The site on this target, a ricin B lectin domain-containing protein from Pseudonocardiaceae, poses a problem of mixed chemistry. It consists mostly of β-strands, where hydrophobic side chains lie among serines, threonines and charged residues. A binder has to cover the greasy patches while replacing the hydrogen bonds that nearby polar groups would otherwise make with water.

Target sequence: MMLVVLSAAAPGVASAAEGLHSCAAAVDGKAASGRCEGRGSFRLVASCADGTTVDSSWLSISNGVATTKVRCRSNAAHAWIEQRQ

Starting minibinder, 76 residues: GKKLIYRGEVPAEKAKEIEKKFSKNSDYVYIIKVDYDGDTARVTIYYDGDEEPTSIEFDNGYTNYPFLKEEAEEEQ

Folding the sequences together gives this model.
Amino acid sequence: MMLVVLSAAAPGVASAAEGLHSCAAAVDGKAASGRCEGRGSFRLVASCADGTTVDSSWLSISNGVATTKVRCRSNAAHAWIEQRQ
Amino acid sequence: GKKLIYRGEVPAEKAKEIEKKFSKNSDYVYIIKVDYDGDTARVTIYYDGDEEPTSIEFDNGYTNYPFLKEEAEEEQ
């Protein structure tokens, strides 16, 4: 006889938790875009030629792909993806 | 903050086309999110500009993406 108050199912999904992959960022004129696939949270950050930095809000995906964009007042010089746990 | 302007389910092939077309349009501060479930996908689009978005491109979220509006309505 077994006491079944156990919630053992929750620990079993840890091996299925995948992170983000295929993340890419690019600049085009004043705009920057960022894209990731998988499961997780990310944001796009861009440095602008005028010395400022712009960023997107944080974005979470469960199984798929997301694309976000930001825009500088000057040309976008560099862009990158930041991830969080 | 970000404001939801579209959410719908479409065939996965359509979601790939929608995401690809969205990523080519650099004039807007939009977020597109596609969550796959087999042969379908949930497409979510947010507007995520700061206080002063480019009003012409973002008046109703569908003005610059008519194909998204048509595909979303077909989901019903």

Every structure and binding outcome here comes from prediction, and nothing has been measured. In the starting model, the binder's second strand pairs with the target backbone at Val65 and Thr67, with support from the binder's first helix and several loops. Each mutant is built on, and compared with, the best design so far, called the incumbent.

## Mutant 1: p.Val34Thr

Binder Val34, in the second strand, pairs backbone to backbone with target Val65 and packs against it. Introducing p.Val34Thr is expected to lower affinity for the target. The mutant cannot be placed with confidence, and the starting design stays. Threonine swaps a methyl for a hydroxyl, which may suit this hydrophobic contact less well.

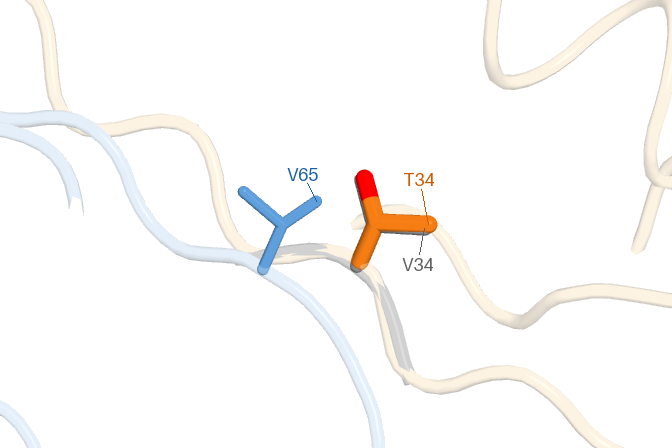
Binder p.Val34Thr beside target Val65, with the old side chain gray, the new one orange and the target blue, as in all close-ups. Throughout, dashed lines are the polar contacts of just the one model drawn; the text counts only contacts that most of the models share.

## Mutant 2: p.Lys2Leu, p.Glu19Ile, p.Asp27Met

Three charged binder residues become hydrophobic. In the loops, Lys2 hydrogen-bonds to the backbone of target Trp58, and Asp27 forms a salt bridge with target Arg71. Helical Glu19 forms a salt bridge with target Arg35, packs against target Val65 and hydrogen-bonds to target Thr67. Relative to the incumbent, the replacements weaken the predicted association. No reliable pose emerges. Losing the charge pairs is a plausible cause, though no single replacement can be blamed.

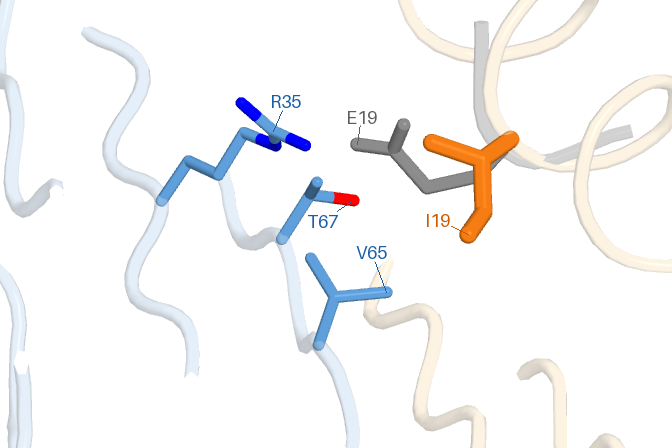
Binder p.Glu19Ile with target Arg35, Val65 and Thr67.

## Mutant 3: p.Asp35Asn

Binder Asp35 ends the second strand and hydrogen-bonds to both the backbone and side chain of target Ser62. The prediction classifies p.Asp35Asn as affinity-reducing. Asparagine keeps only the bond to the backbone. Its amide puts a donor in place of an acceptor oxygen and removes the charge, so this target loop probably prefers a carboxylate.

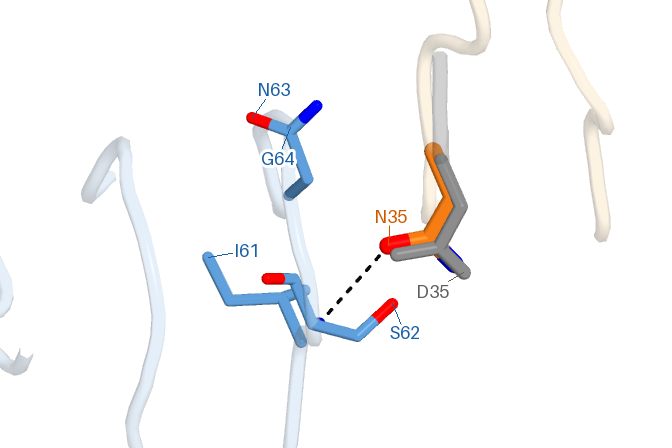
Binder p.Asp35Asn with target Ile61, Ser62, Asn63 and Gly64.

## Mutant 4: p.Asp35Gln

The same binder aspartate, still bonded to target Ser62 in the incumbent, now becomes a longer amide. With p.Asp35Gln, the target is predicted to find the binder a looser partner. The pose is too uncertain to read, but the result fits a preference for a short, charged acceptor here.

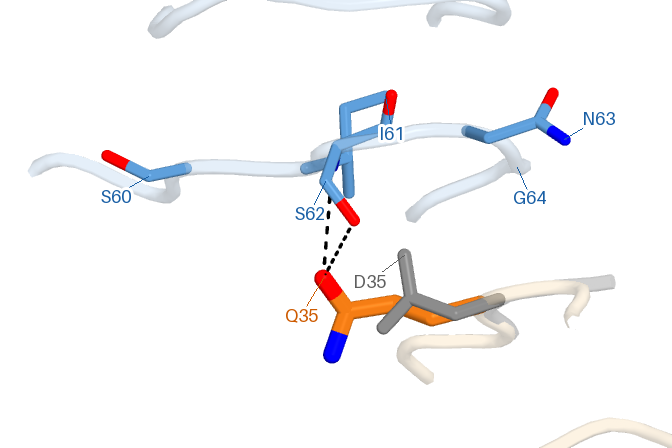
Binder p.Asp35Gln with target residues Ser60 through Gly64.

## Mutant 5: p.Ile31Ala, p.Lys33Glu, p.Val34Thr

Along the binder's second strand, Ile31 rests against target Leu59 and Thr68, Lys33 touches target Ala66 and bonds to the backbone of target Ser60, and Val34 pairs with target Val65. Relative to the incumbent, these replacements make the modelled interaction stronger, and all three are carried forward.

Binder Ala31 still touches target Leu59. Binder Glu33 keeps the bond to target Ser60 and packs against target Leu59 and Ile61, and binder Asp35 also reaches that isoleucine. Binder Thr34 retains the backbone pairing but loses the packing. The strand may settle more comfortably with less bulk at position 31. Since p.Val34Thr alone is unfavorable, its companions either outweigh it or change its effect.

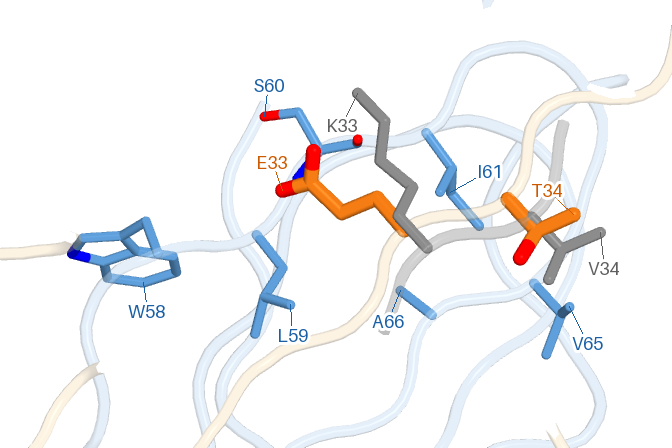
Binder p.Lys33Glu and p.Val34Thr with target Leu59, Ser60, Ile61, Val65 and Ala66.

## Mutant 6: p.Lys2Asn, p.Asp35Ser, p.Tyr36Leu

Binder Lys2 contacts target Ser57 and Trp58. Binder Asp35 touches target Ile61 and hydrogen-bonds to target Ser62 and Asn63, while the adjoining loop residue Tyr36 pairs with target Asn63 and lies against target Gly64. Together, the replacements push predicted binding sharply downward. Binder Asn2 has no lasting contact and Ser35 only grazes the target, although Leu36 preserves the backbone pairing. Loss of the aspartate's bonds is a likely contributor, given the earlier amides, but it is not isolated here.

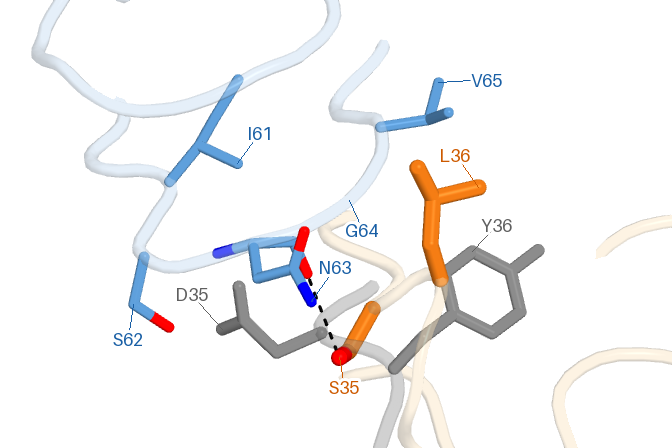
Binder p.Asp35Ser and p.Tyr36Leu with target residues Ile61 through Val65.

## Mutant 7: p.Tyr6Phe

Binder Tyr6, in the first strand, has no persistent contact with the target. The replacement p.Tyr6Phe is expected to leave affinity essentially intact, and the incumbent stays. Phenylalanine makes no contact either, so the hydroxyl appears dispensable.

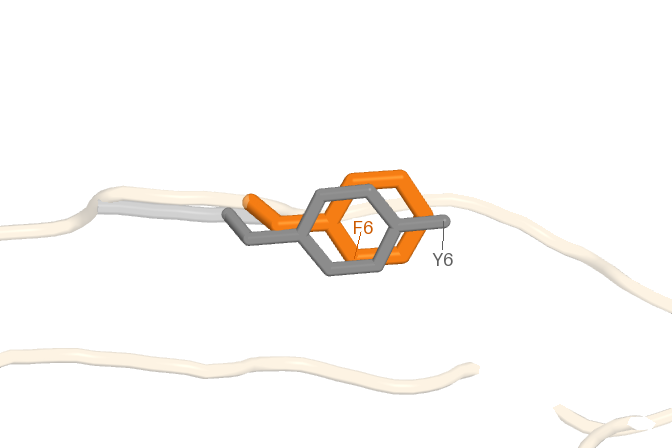
Binder p.Tyr6Phe, with no target residue close enough to draw.

## Mutant 8: p.Glu19Gln

In the incumbent, binder Glu19 forms a salt bridge with target Arg35 and leans on target Val65. Compared with that design, p.Glu19Gln does not appreciably alter the predicted association and is not kept. Glutamine preserves the packing and hydrogen-bonds to target Thr67 and the backbone of target Val65. These bonds may compensate for the missing salt bridge.

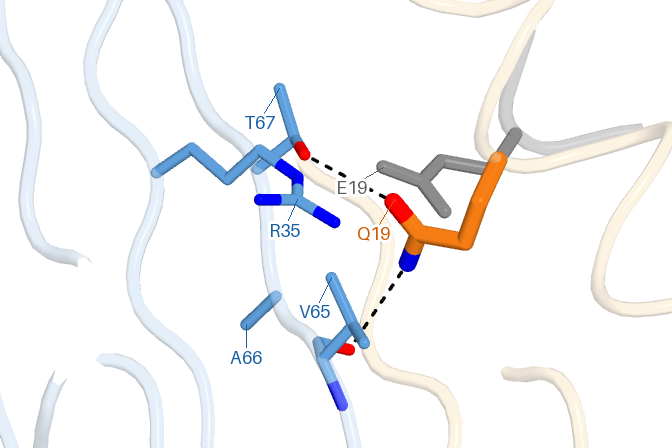
Binder p.Glu19Gln with target Arg35, Val65, Ala66 and Thr67.

## Mutant 9: p.Glu19Asp, p.Tyr30Arg, p.Ala31Ile

Binder Glu19 meets target Arg35 and Val65. In the binder's second strand, Tyr30 bonds through its backbone to target Thr68 and Lys69 and packs against the latter, while Ala31 touches target Leu59. This combination is computed to be strongly affinity-reducing, and it yields no dependable pose. The shorter acid may lose reach, arginine may repel target Lys69, or isoleucine may crowd the strand. These possibilities cannot be separated.

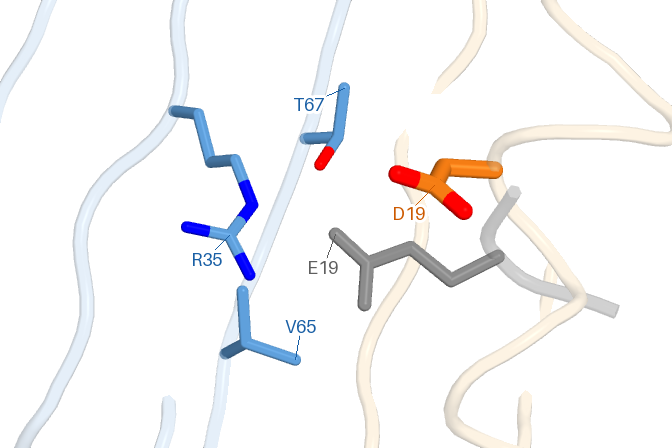
Binder p.Glu19Asp, with the mutant laid onto the earlier design's pose, near target Arg35, Val65 and Thr67.

## Mutant 10: p.Glu33Tyr

Binder Glu33 lies across target Leu59 and Ile61 and hydrogen-bonds to the backbone of target Ser60. With p.Glu33Tyr, the target is expected to find the binder a far looser partner. The complex cannot be modelled confidently. Both lysine and glutamate reach that backbone with slender, flexible side chains, and a rigid ring may not fit the same space.

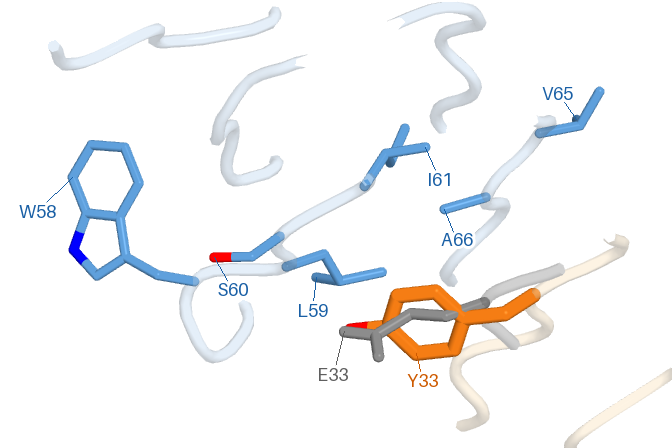
Binder p.Glu33Tyr with target Trp58, Leu59, Ser60 and Ile61.

## Mutant 11: p.Ser23Tyr, p.Ser26Lys, p.Asp48Leu

Binder Ser23, in the helix, brushes target Thr67 and Lys69, and loop residue Ser26 just reaches the same lysine. Binder Asp48, in another loop, packs against target Ser57 and bonds to its backbone and side chain. Relative to the incumbent, the replacements make the predicted interaction much weaker. No trustworthy pose is available to explain why. Leucine cannot make the aspartate's hydrogen bonds, and added bulk or positive charge near target Lys69 could also contribute.

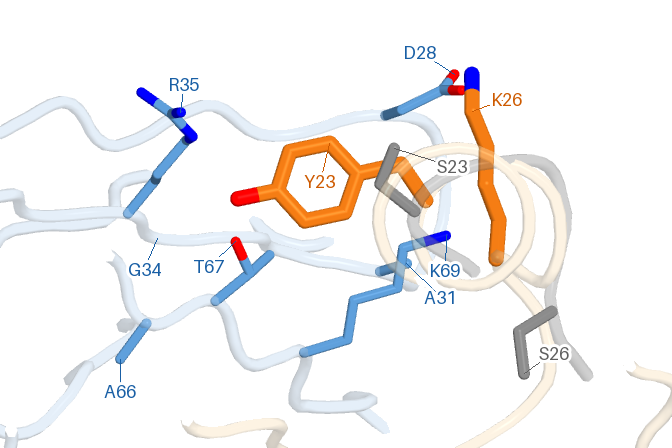
Binder p.Ser23Tyr and p.Ser26Lys, with the mutant laid onto the earlier design's pose, near target Arg35, Thr67 and Lys69.

## Mutant 12: p.Lys2Glu, p.Ala31His, p.Ile32Met

Binder Lys2 contacts target Ser57 and Trp58, binder Ala31 touches target Leu59, and its strand neighbor Ile32 both pairs with and packs against target Thr67. This set drives computed binding steeply downward. Binder Glu2 hydrogen-bonds to target Ser57, binder His31 touches target Leu59 and Thr68, and binder Met32 keeps only the backbone pairing. Elsewhere, packing contacts with target Val65 and Val70 disappear. A ring at position 31 or the loss of β-branching at 32 may unsettle the strand, but neither is tested alone.

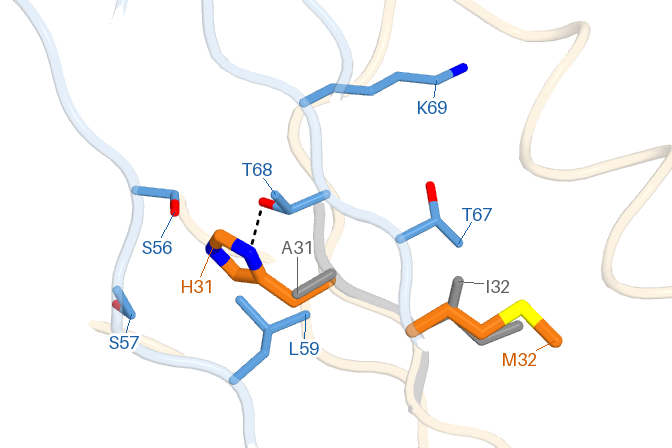
Binder p.Ala31His and p.Ile32Met with target Ser57, Leu59, Thr67 and Thr68.

## Mutant 13: p.Val29Ser

Binder Val29, early in the second strand, packs against target Lys69 and Val70. Introducing p.Val29Ser is expected to raise affinity for the target, and this mutant becomes the incumbent.

Serine only skims those two residues, but the backbones of binder Phe22 and Asn25 gain hydrogen bonds to target Lys69. Binder Glu19 gains packing against target Thr67 and loses its salt bridge, while binder Lys2 lets go of target Ser57 and Trp58. The benefit is probably indirect, with the smaller side chain letting the helix end and following loop close around target Lys69.

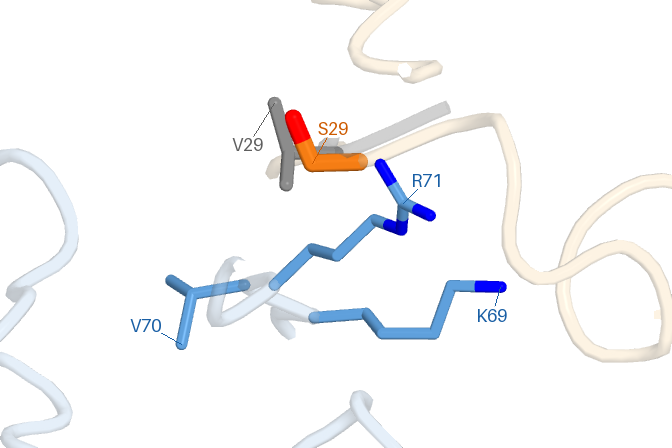
Binder p.Val29Ser with target Lys69, Val70 and Arg71.

## Mutant 14: p.Glu33His

Binder Glu33 now rests on target Leu59 and still bonds to the backbone of target Ser60. Relative to the incumbent, p.Glu33His weakens the modelled association. Histidine touches target Leu59 and Ala66 but lacks the hydrogen bond. Binder Tyr36 gains a bond to target Glu37, while binder Asp37 loses hold of target Asn63. As with tyrosine, a ring seems a poor substitute for a flexible chain with a polar tip.

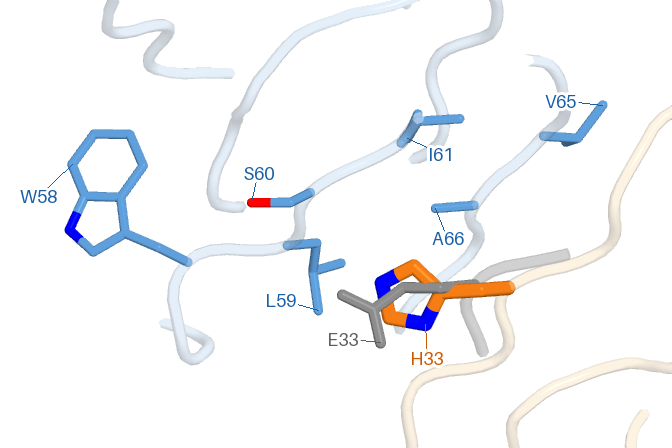
Binder p.Glu33His with target Leu59, Ser60, Ile61 and Ala66.

## Mutant 15: p.Glu57Ser

Binder Glu57 sits in a loop with no regular target contact. The predicted classification of p.Glu57Ser is affinity-neutral, and it is not adopted. Serine also stays clear of the target, suggesting that this charge contributes little.

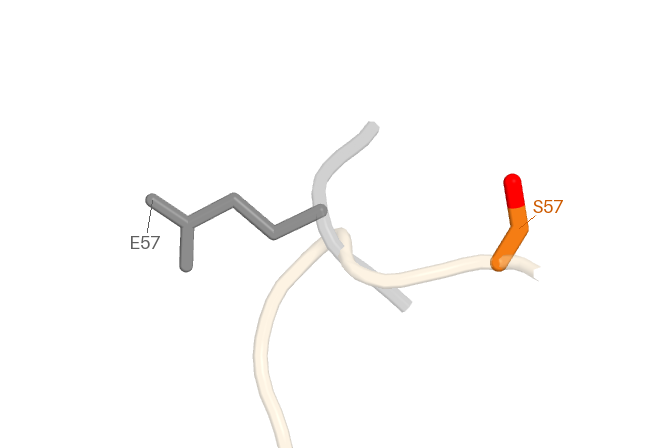
Binder p.Glu57Ser, with the old binder laid onto the new pose and no target residue near enough to draw.

## Mutant 16: p.Phe58Arg

Binder Phe58, in the same loop, likewise has no stable partner on the target. With p.Phe58Arg, the target is predicted to find the binder a largely unchanged partner, so the incumbent remains. Arginine picks up no lasting contact, which probably explains why so large a chemical change is tolerated.

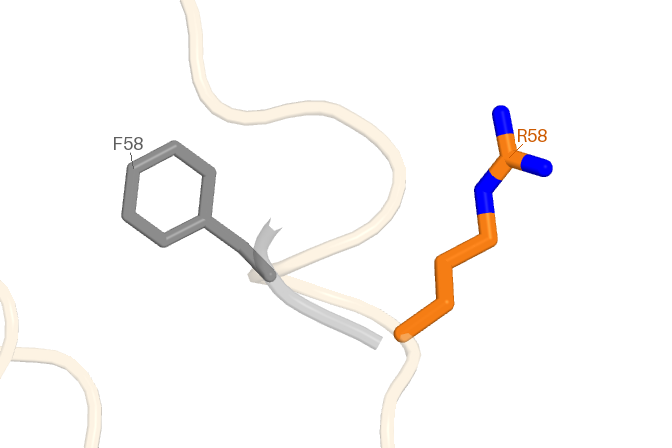
Binder p.Phe58Arg, with the old binder laid onto the new pose and no target residue within drawing range.

## Mutant 17: p.Asn25Glu

Binder Asn25, in the loop after the helix, hydrogen-bonds through its backbone to target Lys69. Relative to the incumbent, p.Asn25Glu makes the computed interaction far weaker. Glutamate finds no steady partner. Binder Phe22 also releases target Lys69, and binder Glu19 releases target Thr67, although binder Lys2 regains its earlier contacts. Asparagine readily adopts turn conformations, so it may hold the loop in a shape that glutamate does not support.

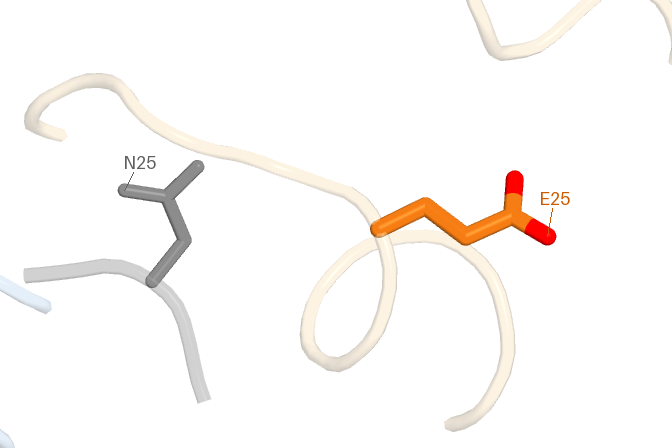
Binder p.Asn25Glu, with the old binder laid onto the new pose and no target residue close enough to show.

## Mutant 18: p.Ile32Thr

Binder Ile32 pairs with the backbone of target Thr67 in the middle of the strand. Overall, p.Ile32Thr pushes predicted binding downward. Threonine keeps the pairing and adds a hydrogen bond to target Thr67, and binder Asp35 regains bonds to target Ser62 and Asn63. However, binder Tyr30 stops packing against target Thr68, and binder Asp37 loses target Asn63. The new bonds apparently fail to repay these losses, perhaps because they merely replace bonds to water.

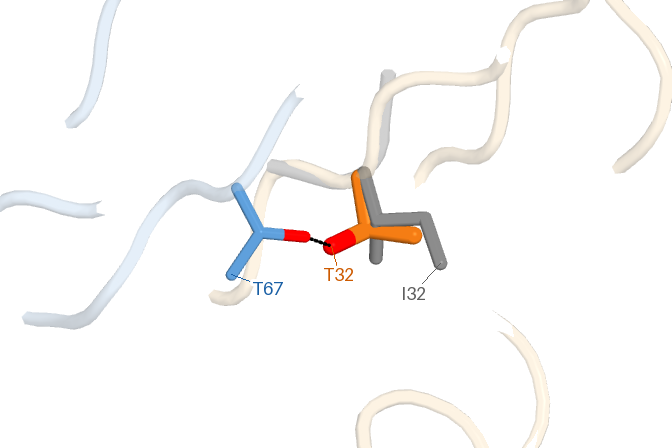
Binder p.Ile32Thr with target Thr67.

## Mutant 19: p.Lys21Glu

Binder Lys21 lies in the helix without consistently touching the target. The charge reversal p.Lys21Glu is expected to leave affinity about where it is, and it is not retained. Glutamate also remains unengaged, so charge seems to matter little here.

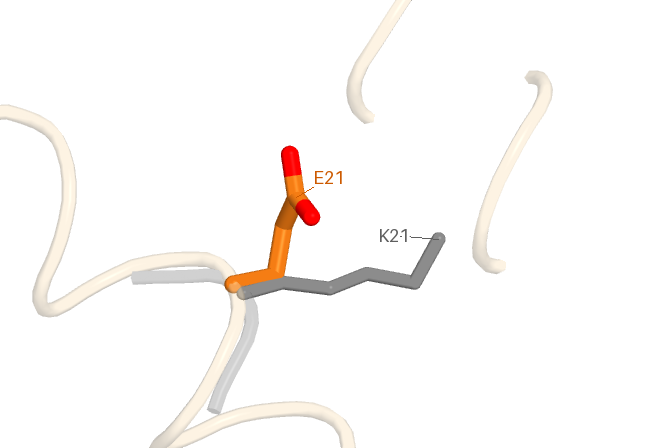
Binder p.Lys21Glu, with no target residue near enough to show.

## What the predictions favor

The best design is mutant 13, which carries p.Val29Ser, p.Ile31Ala, p.Lys33Glu and p.Val34Thr. It is predicted to bind far better than the starting design, and its interface is modelled with confidence.

Final sequence: GKKLIYRGEVPAEKAKEIEKKFSKNSDYSYAIETDYDGDTARVTIYYDGDEEPTSIEFDNGYTNYPFLKEEAEEEQ

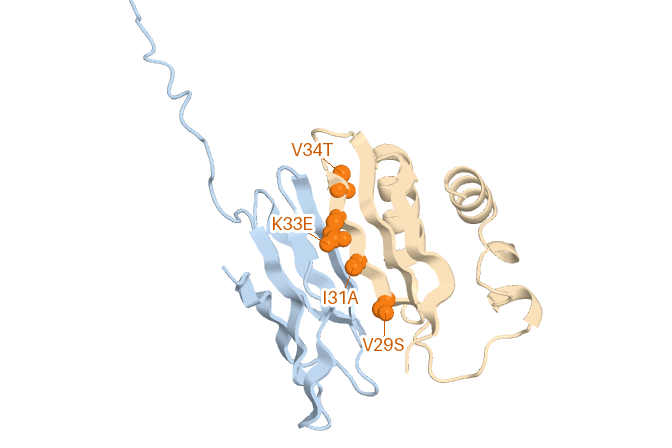
The final complex, with the target pale blue, the binder pale orange and side chains that differ from the start as orange spheres.

The predictions favor an interface built on backbone pairing, with binder Tyr30, Ile32, Thr34 and Tyr36 matched to target Lys69, Thr67, Val65 and Asn63, respectively. At one end, the backbones of binder Phe22, Ser23, Asn25 and Tyr28 gather around target Lys69, and binder Asp50 forms a salt bridge with target Arg71. At the other, binder Asp37 holds target Asn63.

The favored binder side chains appear to support this arrangement: asparagine at 25, a small serine at 29, isoleucine at 32, and a flexible glutamate at 33 that covers target Leu59 and reaches target Ser60. Alanine at 31 is favored too, though only on evidence from combined replacements, and threonine at 34 has no demonstrated benefit of its own. Aspartate at 35 outperforms both amides in the starting design, although it is not among the final model's steady contacts. Position 19 accepts glutamate or glutamine, and positions 6, 21, 57 and 58 tolerate the replacements tried.

The predictions argue against rings at binder position 33, glutamate at 25, threonine at 32, and exchanging several charged contacts for hydrophobic ones at once. Here a replacement can add a hydrogen bond yet lower predicted affinity, or give up packing yet raise it, so each is best judged by how the whole strand and its neighboring loops sit on the target.